Student: The target is a bacterial peroxiredoxin, with this sequence: METDKKGLSIIFHSGSYDRMYHGFSIVLVALALGREVRCFFTYWALQYLVKGKSVFQLNEEGQIHRKLLEDHMKKGHIQEISEILTQAKAMGAKFYVCTNSMGLLNISRDELVNEVDKSMGLTTFLAETGHDQILFI

The starting minibinder has this sequence: NLNRGKAIFKGMSPEAQEKLLIFASFLRGQLAIPRDGKFSPEEVEESREEFILVLMEFVKNQSSKPLSDQQKRNVAEWLMSL

Co-folded model of the target and the binder:
């Protein structure tokens, strides 16, 4: 490993747009820098992966800034999650979904967008990413 | 416009050119966020330089050869024209 192109793993837990968008911004930049990127979607973040569901959700903290974010989105400064998710996949991101979270939310694989590469448990994810830089969002 | 990026980097594979346009579209959105009036000219330039550097690194990673000085200049000029 001559250069530090260490893999990056991002666990997406939050269902809030602001955290999802910034997390995907990190994904795009890391991919552009030549790093391998793996995304593990858990809990409330799964809602953004449901086919045909348009989601713009903000947690309590983010609600204070709803108008600010909507204004920037109208101006094209920031994007809907469905758009940046598609961009991240096209750039080479790997998308994994947590099987326990799917069970908790009663979501099956066929309800999730085609961009999902596979489902797995947390044990498998951590075992496969043991040498990655890991972020929790 | 983004299609001019393809002309600049025509030595790249079609797949790499597509990824270039995707990433450039993301950077364009970020560059459009207003910075004037809140930042010194130096701070504005520094933030723009960051986007140029990451795009140059992307182009470098898609190429089997080092970028020529002209290619580096073309990348910088193209991004700043967005």
């Amino acid at each position: 490993m001559e250069t530090d192109k260490k893999g990056l793993s991002i666990i997406f837990h939050s269902g809030s747009y602001d955290r999802m968008y910034h997390g995907f911004s990190i994904v795009l930049v890391a991919l552009a820098l030549g790093r391998e990127v793996r995304c593990f979607f858990t809990y409330w973040a799964l809602q953004y992966l449901v086919k045909g569901k348009s989601v713009f959700q903000l947690n309590e903290e983010g609600q204070i800034h709803r108008k600010l974010l909507e204004d920037h989105m109208k101006k094209g400064h920031i994007q809907e999650i469905s758009e940046i998710l598609t961009q991240a996949k096209a750039m080479g991101a790997k998308f994994y979904v947590c099987t326990n979270s799917m069970g908790l939310l009663n979501i099956s694989r066929d309800e999730l967008v085609n961009e999902v590469d596979k489902s797995m448990g947390l044990t498998t994810f951590l075992a496969e990413t043991g040498h990655d830089q890991i972020l929790f969002i | 416009n983004l299609n001019r990026g393809k002309a600049i980097f025509k030595g790249m594979s079609p797949e790499a050119q597509e990824k270039l346009l995707i990433f450039a579209s993301f950077l364009r959105g970020q560059l459009a966020i207003p910075r004037d009036g809140k930042f010194s000219p130096e701070e504005v330039e520094e933030s723009r330089e960051e986007f140029i550097l990451v795009l140059m690194e992307f182009v470098k990673n898609q190429s089997s050869k080092p970028l020529s000085d002209q290619q580096k200049r073309n990348v910088a000029e193209w991004l700043m024209s967005l």

Tutor: All structures and binding outcomes here are computer predictions, not measurements.

Student: Would p.Phe23Gln in the binder be considered an affinity-maturing change?

Tutor: No, it is predicted to erode affinity severely. In the starting design, Phe23 on the binder's second helix rests against the target's Leu28, Val29, Ala32 and Met91. With glutamine, no reliable bound structure emerges. That patch is hydrophobic, so a polar amide is probably a poor substitute for the ring that covers it.

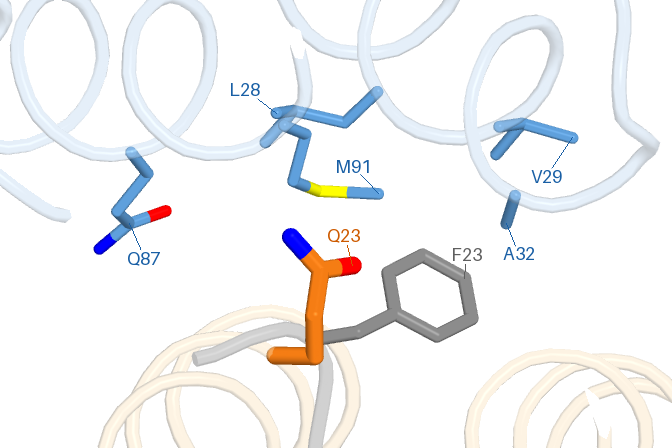
The p.Phe23Gln site, with the old side chain in gray, the new one in orange, and target residues including Leu28, Val29, Ala32 and Met91 in blue. Here and below, any dashes link polar atoms that lie close in one sampled model; the text counts only contacts that most of the models share.

Student: Would p.Lys19Met tighten or loosen the grip on the target?

Tutor: Loosen it a great deal, the prediction says. The binder's Lys19, also on helix 2, lies against target Met91, while the mutant cannot be placed with confidence. Methionine looks like a natural partner for another methionine, so that contact doesn't explain the loss.

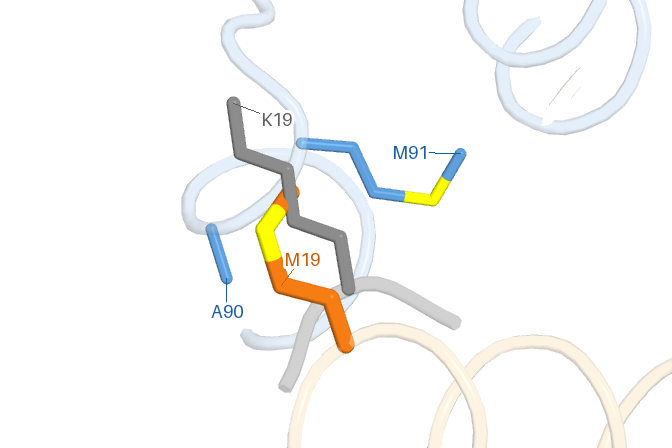
The p.Lys19Met replacement beside target Ala90 and Met91.

Student: Tell me if p.Ala32Leu compromises binding.

Tutor: Yes, predicted binding is compromised. The binder's Ala32, at the end of helix 2, hydrogen-bonds through its backbone to target His77. With leucine the binding arrangement becomes uncertain. Leucine has the same backbone groups, so its branched, greasy side chain may be disturbing the local fit.

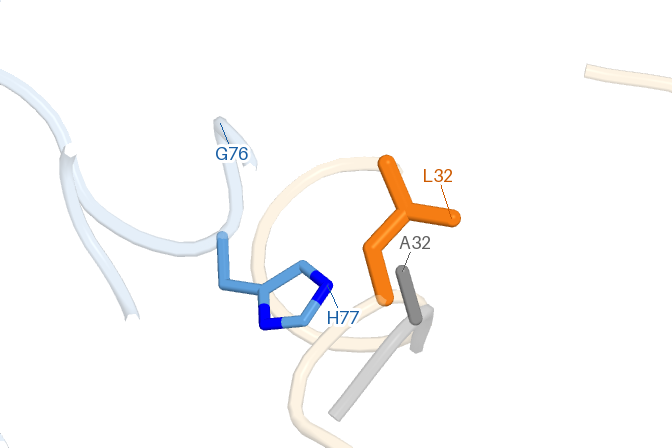
The p.Ala32Leu replacement with target Gly76 and His77.

Student: Is the p.Glu57Gln mutant predicted to bind the target more strongly?

Tutor: No, it appears comparable, and the starting design remains the running best. Glu57, on the binder's third helix, leans on target Leu33, and glutamine does likewise. The two are close in size and shape, which suggests that this contact doesn't depend on the negative charge.

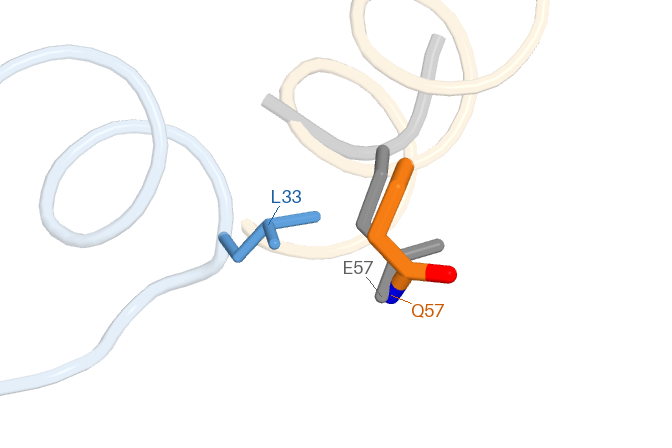
The p.Glu57Gln replacement next to target Leu33.

Student: Assume p.Phe26Leu is introduced. Is binding to the target predicted to drop?

Tutor: Yes, it's predicted to drop steeply. The binder's Phe26, about a helical turn from Phe23, nestles against target Ser25, Leu28 and Ile84. The leucine mutant has no convincing docked position. Leucine is still hydrophobic, so the site seems to need the reach or flat face of the ring as well.

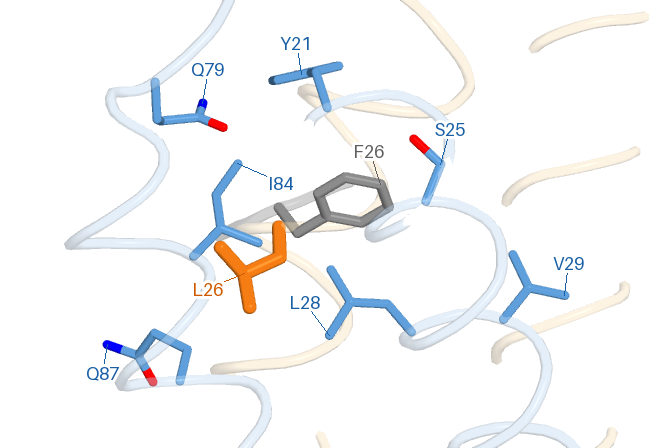
The p.Phe26Leu replacement among target residues including Ser25, Leu28 and Ile84.

Student: Does p.Phe58Tyr make this a weaker binder of the target?

Tutor: Yes, much weaker by prediction. Phe58 on binder helix 3 sits against the target's Ala32, and with tyrosine the complex is no longer well defined. The only addition is a hydroxyl, which may be costly to bury against a nonpolar surface without a hydrogen-bonding partner.

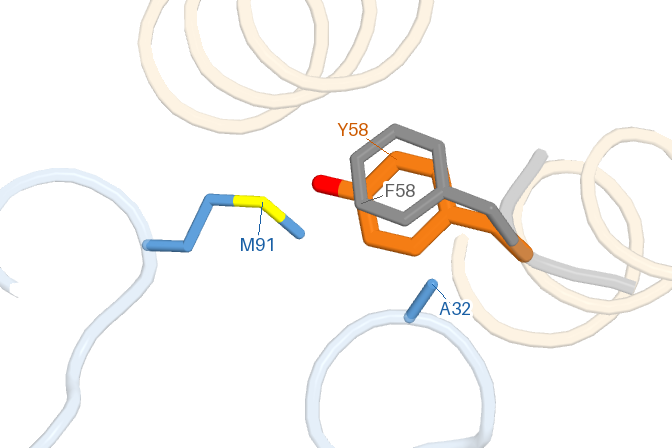
The p.Phe58Tyr replacement near target Ala32 and Met91.

Student: Would p.Ala32Asn count as an affinity-maturing change?

Tutor: No, computed affinity stays about flat, so the replacement isn't kept. Asparagine preserves the backbone hydrogen bond that the binder's alanine makes to target His77. The position can evidently hold something larger than a methyl group, though the amide brings no apparent benefit.

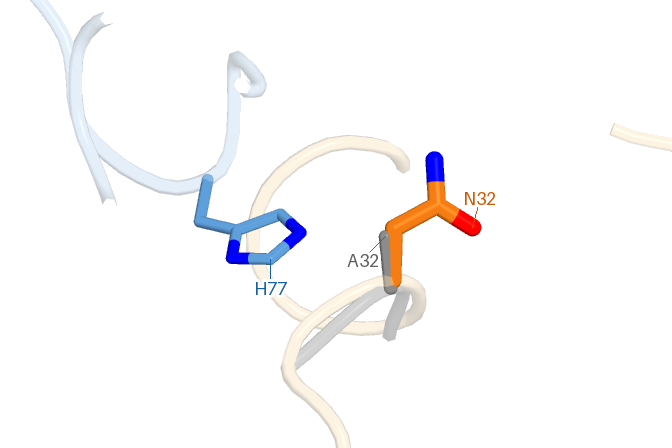
The p.Ala32Asn replacement alongside target His77.

Student: Would p.Phe23Ser tighten or loosen the grip?

Tutor: It is expected to loosen it drastically. Where the binder's phenylalanine covers target Leu28, Val29, Ala32 and Met91, serine yields no dependable picture of the interface. Being both small and polar, it would presumably leave most of that oily patch unfilled.

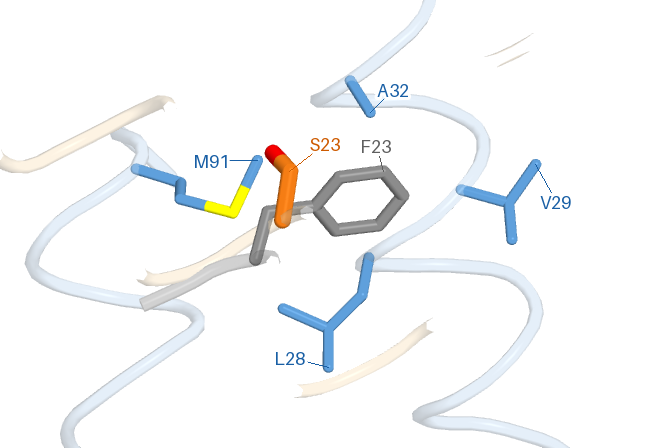
The p.Phe23Ser replacement facing target Leu28, Val29, Ala32 and Met91.

Student: Tell me whether p.Ile33His compromises binding.

Tutor: Yes, modelled binding suffers. Ile33, in the binder loop after helix 2, presses against His77 in a target loop. The histidine mutant's placement is unclear. Two histidines can stack, but here a nonpolar side chain seems to suit the target's ring better.

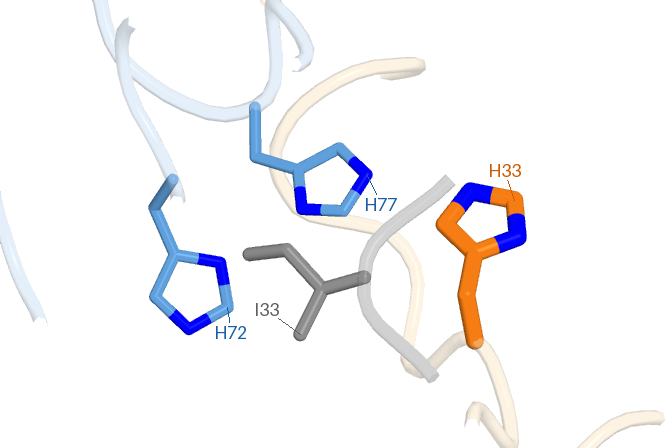
The p.Ile33His replacement with target His72 and His77.

Student: Is the p.Gly29Ala mutant predicted to bind more strongly?

Tutor: No, it looks about the same, and glycine stays. Gly29 on binder helix 2 only grazes target Gly76 and His77, and alanine does no more. There appears to be room for a methyl group, but little for it to engage.

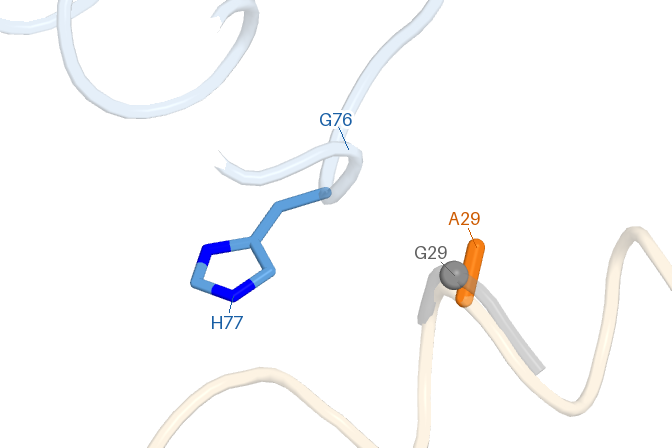
The p.Gly29Ala replacement near target Gly76 and His77.

Student: Suppose p.Phe23His is introduced. Is binding predicted to drop?

Tutor: Yes, the predicted drop is large. The fit of binder Phe23 against target Leu28, Val29, Ala32 and Met91 gives way to an unresolved interface. Histidine is aromatic but smaller and more polar, so a ring alone apparently isn't enough for this patch.

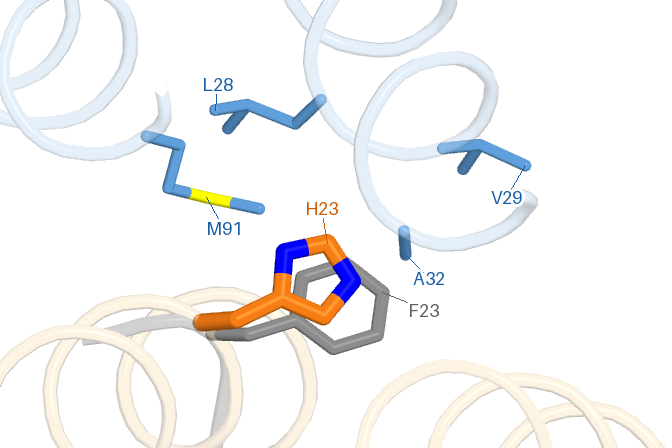
The p.Phe23His replacement opposite target Leu28, Val29, Ala32 and Met91.

Student: Does p.Phe23Lys make the binder weaker?

Tutor: Yes, it is predicted to be far weaker. No trustworthy complex shows lysine taking over the phenylalanine's contacts with target Leu28, Val29, Ala32 and Met91. Lysine has a hydrocarbon stem, but its charged tip would probably have to shed water with nothing there to compensate.

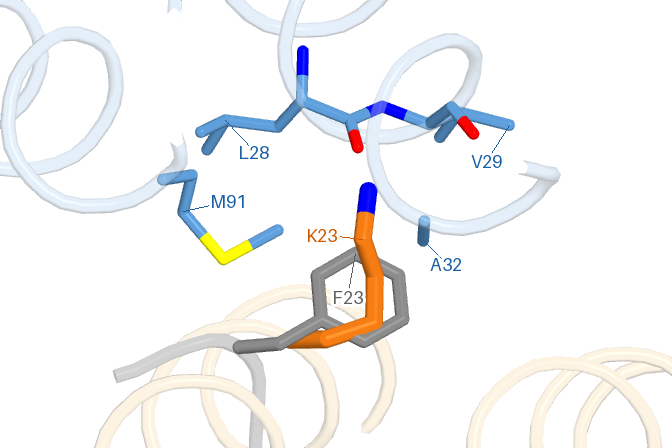
The p.Phe23Lys mutant laid onto the earlier design's pose, with target Leu28, Val29, Ala32 and Met91.

Student: Would p.Phe58Asp be considered affinity-maturing?

Tutor: No, it erodes predicted affinity heavily. The binder's Phe58 meets the methyl group of target Ala32, whereas the aspartate mutant finds no clear seat on the target. A short, charged side chain is likely a poor match for that nonpolar spot, in line with the tyrosine result.

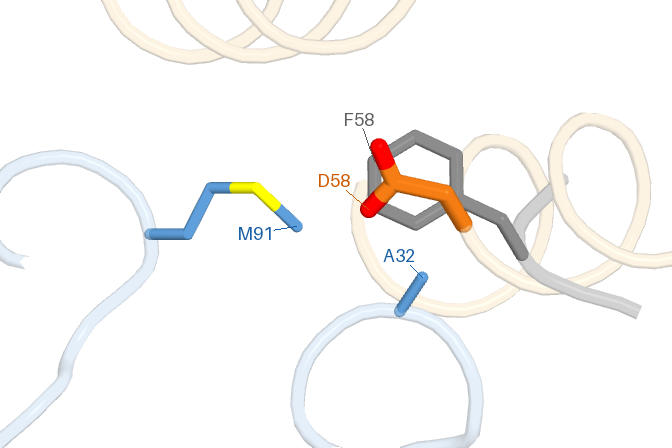
The p.Phe58Asp replacement beside target Ala32 and Met91.

Student: And would p.Ile33Asn tighten the grip or loosen it?

Tutor: Loosen it sharply, by prediction. Binder Ile33 lies against target His77, and with asparagine the bound arrangement is in doubt. The setback exceeds that with histidine, perhaps because asparagine offers even less surface to lay against a ring.

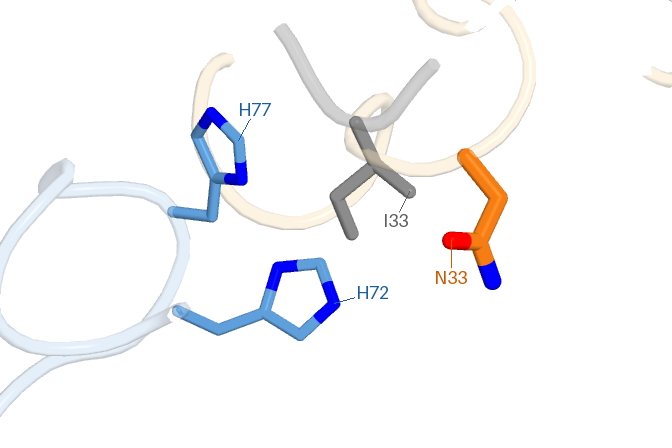
The p.Ile33Asn replacement near target His72 and His77.

Student: Tell me if p.Ala32Tyr compromises binding.

Tutor: Yes, it is expected to compromise binding badly. The binder's Ala32 makes its backbone hydrogen bond to target His77, but the tyrosine mutant can't be positioned reliably. With asparagine tolerated, leucine harmful and tyrosine more so, I infer that bulky, largely nonpolar side chains fit poorly here. The running best is still the starting design.

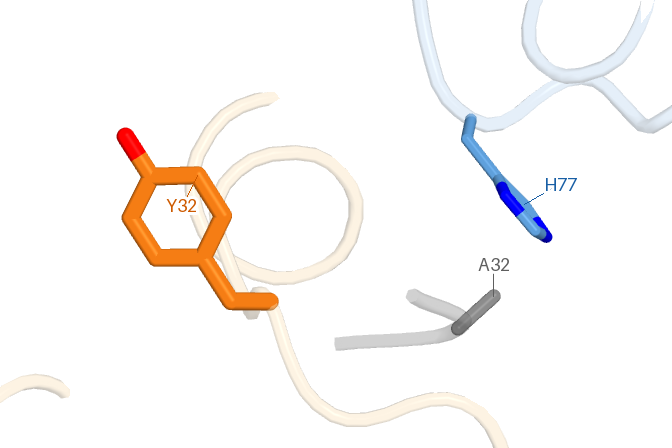
The p.Ala32Tyr mutant superimposed on the earlier design's pose, with target His77.

Student: Is the p.Gly29Arg mutant predicted to bind the target more strongly?

Tutor: Yes, it is predicted to bind more strongly, and it becomes the running best. Glycine merely brushes target Gly76 and His77, while arginine hydrogen-bonds to the backbone of Gly76 and lies along target Gln79. Its length and hydrogen-bond donors probably let it engage a loop that glycine and alanine hardly reach. The gain comes even though binder Gln30 loses its hydrogen bond to target Tyr21.

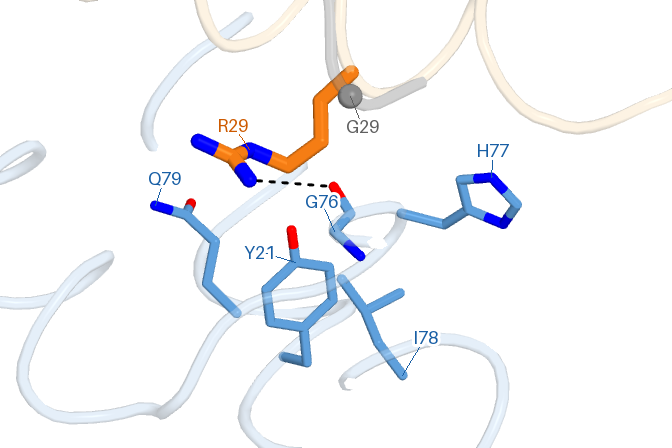
The p.Gly29Arg replacement with target residues including Tyr21, Gly76, His77 and Gln79.

Student: Assume p.Trp78Tyr is added on top of that. Is binding predicted to drop?

Tutor: No, it's predicted to rise, and the running best now carries both replacements. Position 78 is on the binder's fourth helix, and neither tryptophan nor tyrosine keeps a consistent contact with the target. Elsewhere, binder Phe58 gains contact with target Met91, and binder Asn61 gains a hydrogen bond to the backbone of target Ala32. The smaller ring may let helix 3 settle differently, but no direct contact explains the result.

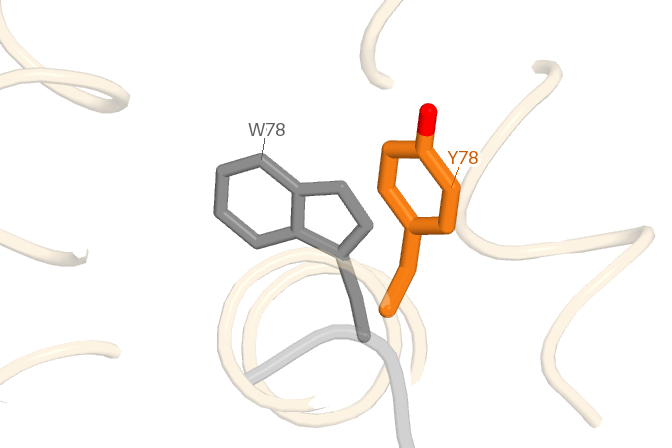
The p.Trp78Tyr replacement, with no target residue close enough to be drawn.

Student: Does p.Arg29Glu make that design a weaker binder?

Tutor: Yes, far weaker in the prediction, so arginine stays. Glutamate still lies against target Gln79 and even hydrogen-bonds to it, but arginine's bond to the backbone of target Gly76 is gone. A carboxylate cannot donate a hydrogen bond to a backbone carbonyl as arginine can. That loss, the reversed charge, or both may be responsible.

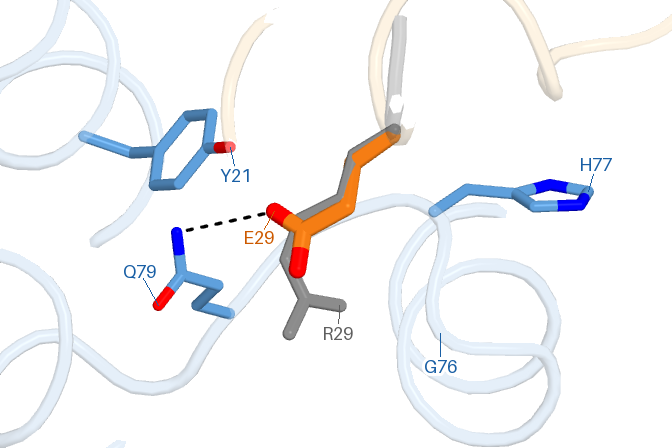
The p.Arg29Glu replacement among target Tyr21, Gly76, His77 and Gln79.

Student: Would p.Phe23Ile be an affinity-maturing change?

Tutor: No, it erodes computed affinity relative to the running best. Isoleucine keeps contact with target Leu28 and Ala32 but loses the phenylalanine's hold on target Val29 and Met91. The setback is milder than those of the polar replacements, although they are made in the starting design. Hydrophobicity seems to preserve part of the fit, while covering the whole patch takes a broader side chain.

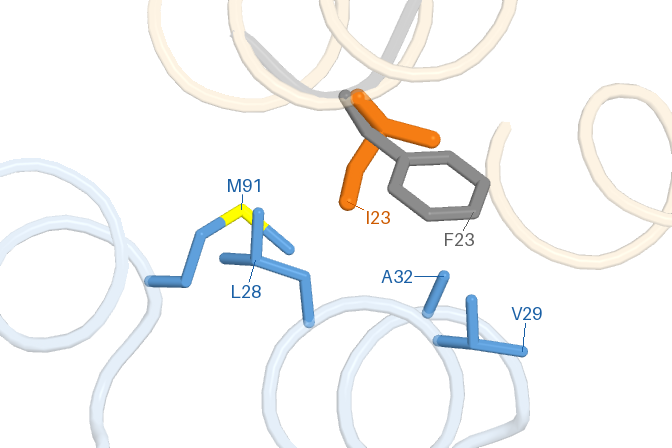
The p.Phe23Ile replacement with target Leu28, Val29, Ala32 and Met91.

Student: Which design comes out best overall?

Tutor: The p.Gly29Arg/p.Trp78Tyr mutant, which is predicted to bind far better than the starting design and has a confidently modelled interface. Its sequence is: NLNRGKAIFKGMSPEAQEKLLIFASFLRRQLAIPRDGKFSPEEVEESREEFILVLMEFVKNQSSKPLSDQQKRNVAEYLMSL

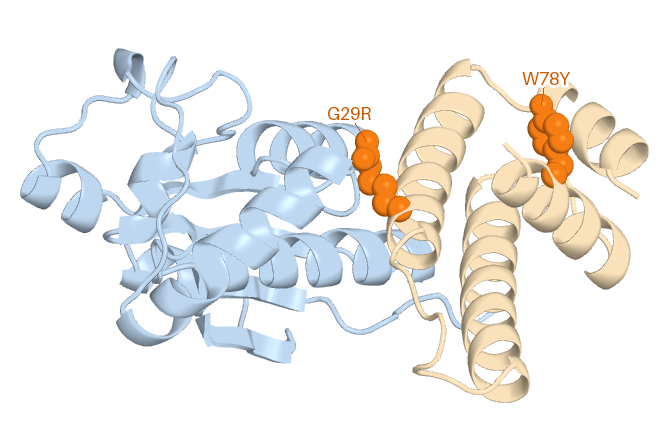
The whole final complex, with the target in pale blue, the binder in pale orange, and the side chains changed by p.Gly29Arg/p.Trp78Tyr as orange spheres.

Student: So what does this target want from a binder?

Tutor: The predictions favor a hydrophobic center built on the binder's phenylalanines. Phe23 covers target Leu28, Val29, Ala32 and Met91; Phe26 meets target Ser25, Leu28 and Ile84; and Phe58 rests on target Ala32 and Met91. Around them, binder Lys19 and Ile22 touch target Met91, and binder Val54 and Glu57 touch target Leu33. In the final design, binder Asn61 hydrogen-bonds to the backbone of target Ala32, and Glu57 forms a salt bridge with target Lys5, so the earlier tolerance of glutamine at 57 may not carry over.

Along the target's loop, they favor a long hydrogen-bond donor, arginine, at binder position 29 to reach target Gly76 and Gln79, with the binder's nonpolar Ile33 and Pro34 against target His77. Alanine or asparagine suits binder position 32. Away from the interface, they prefer tyrosine to tryptophan at binder position 78, probably for an indirect reason.

They disfavor polar or charged replacements at binder positions 23, 33 and 58, smaller aliphatic side chains in place of the rings at 23 and 26, leucine or tyrosine at 32, glutamate at 29 and methionine at 19.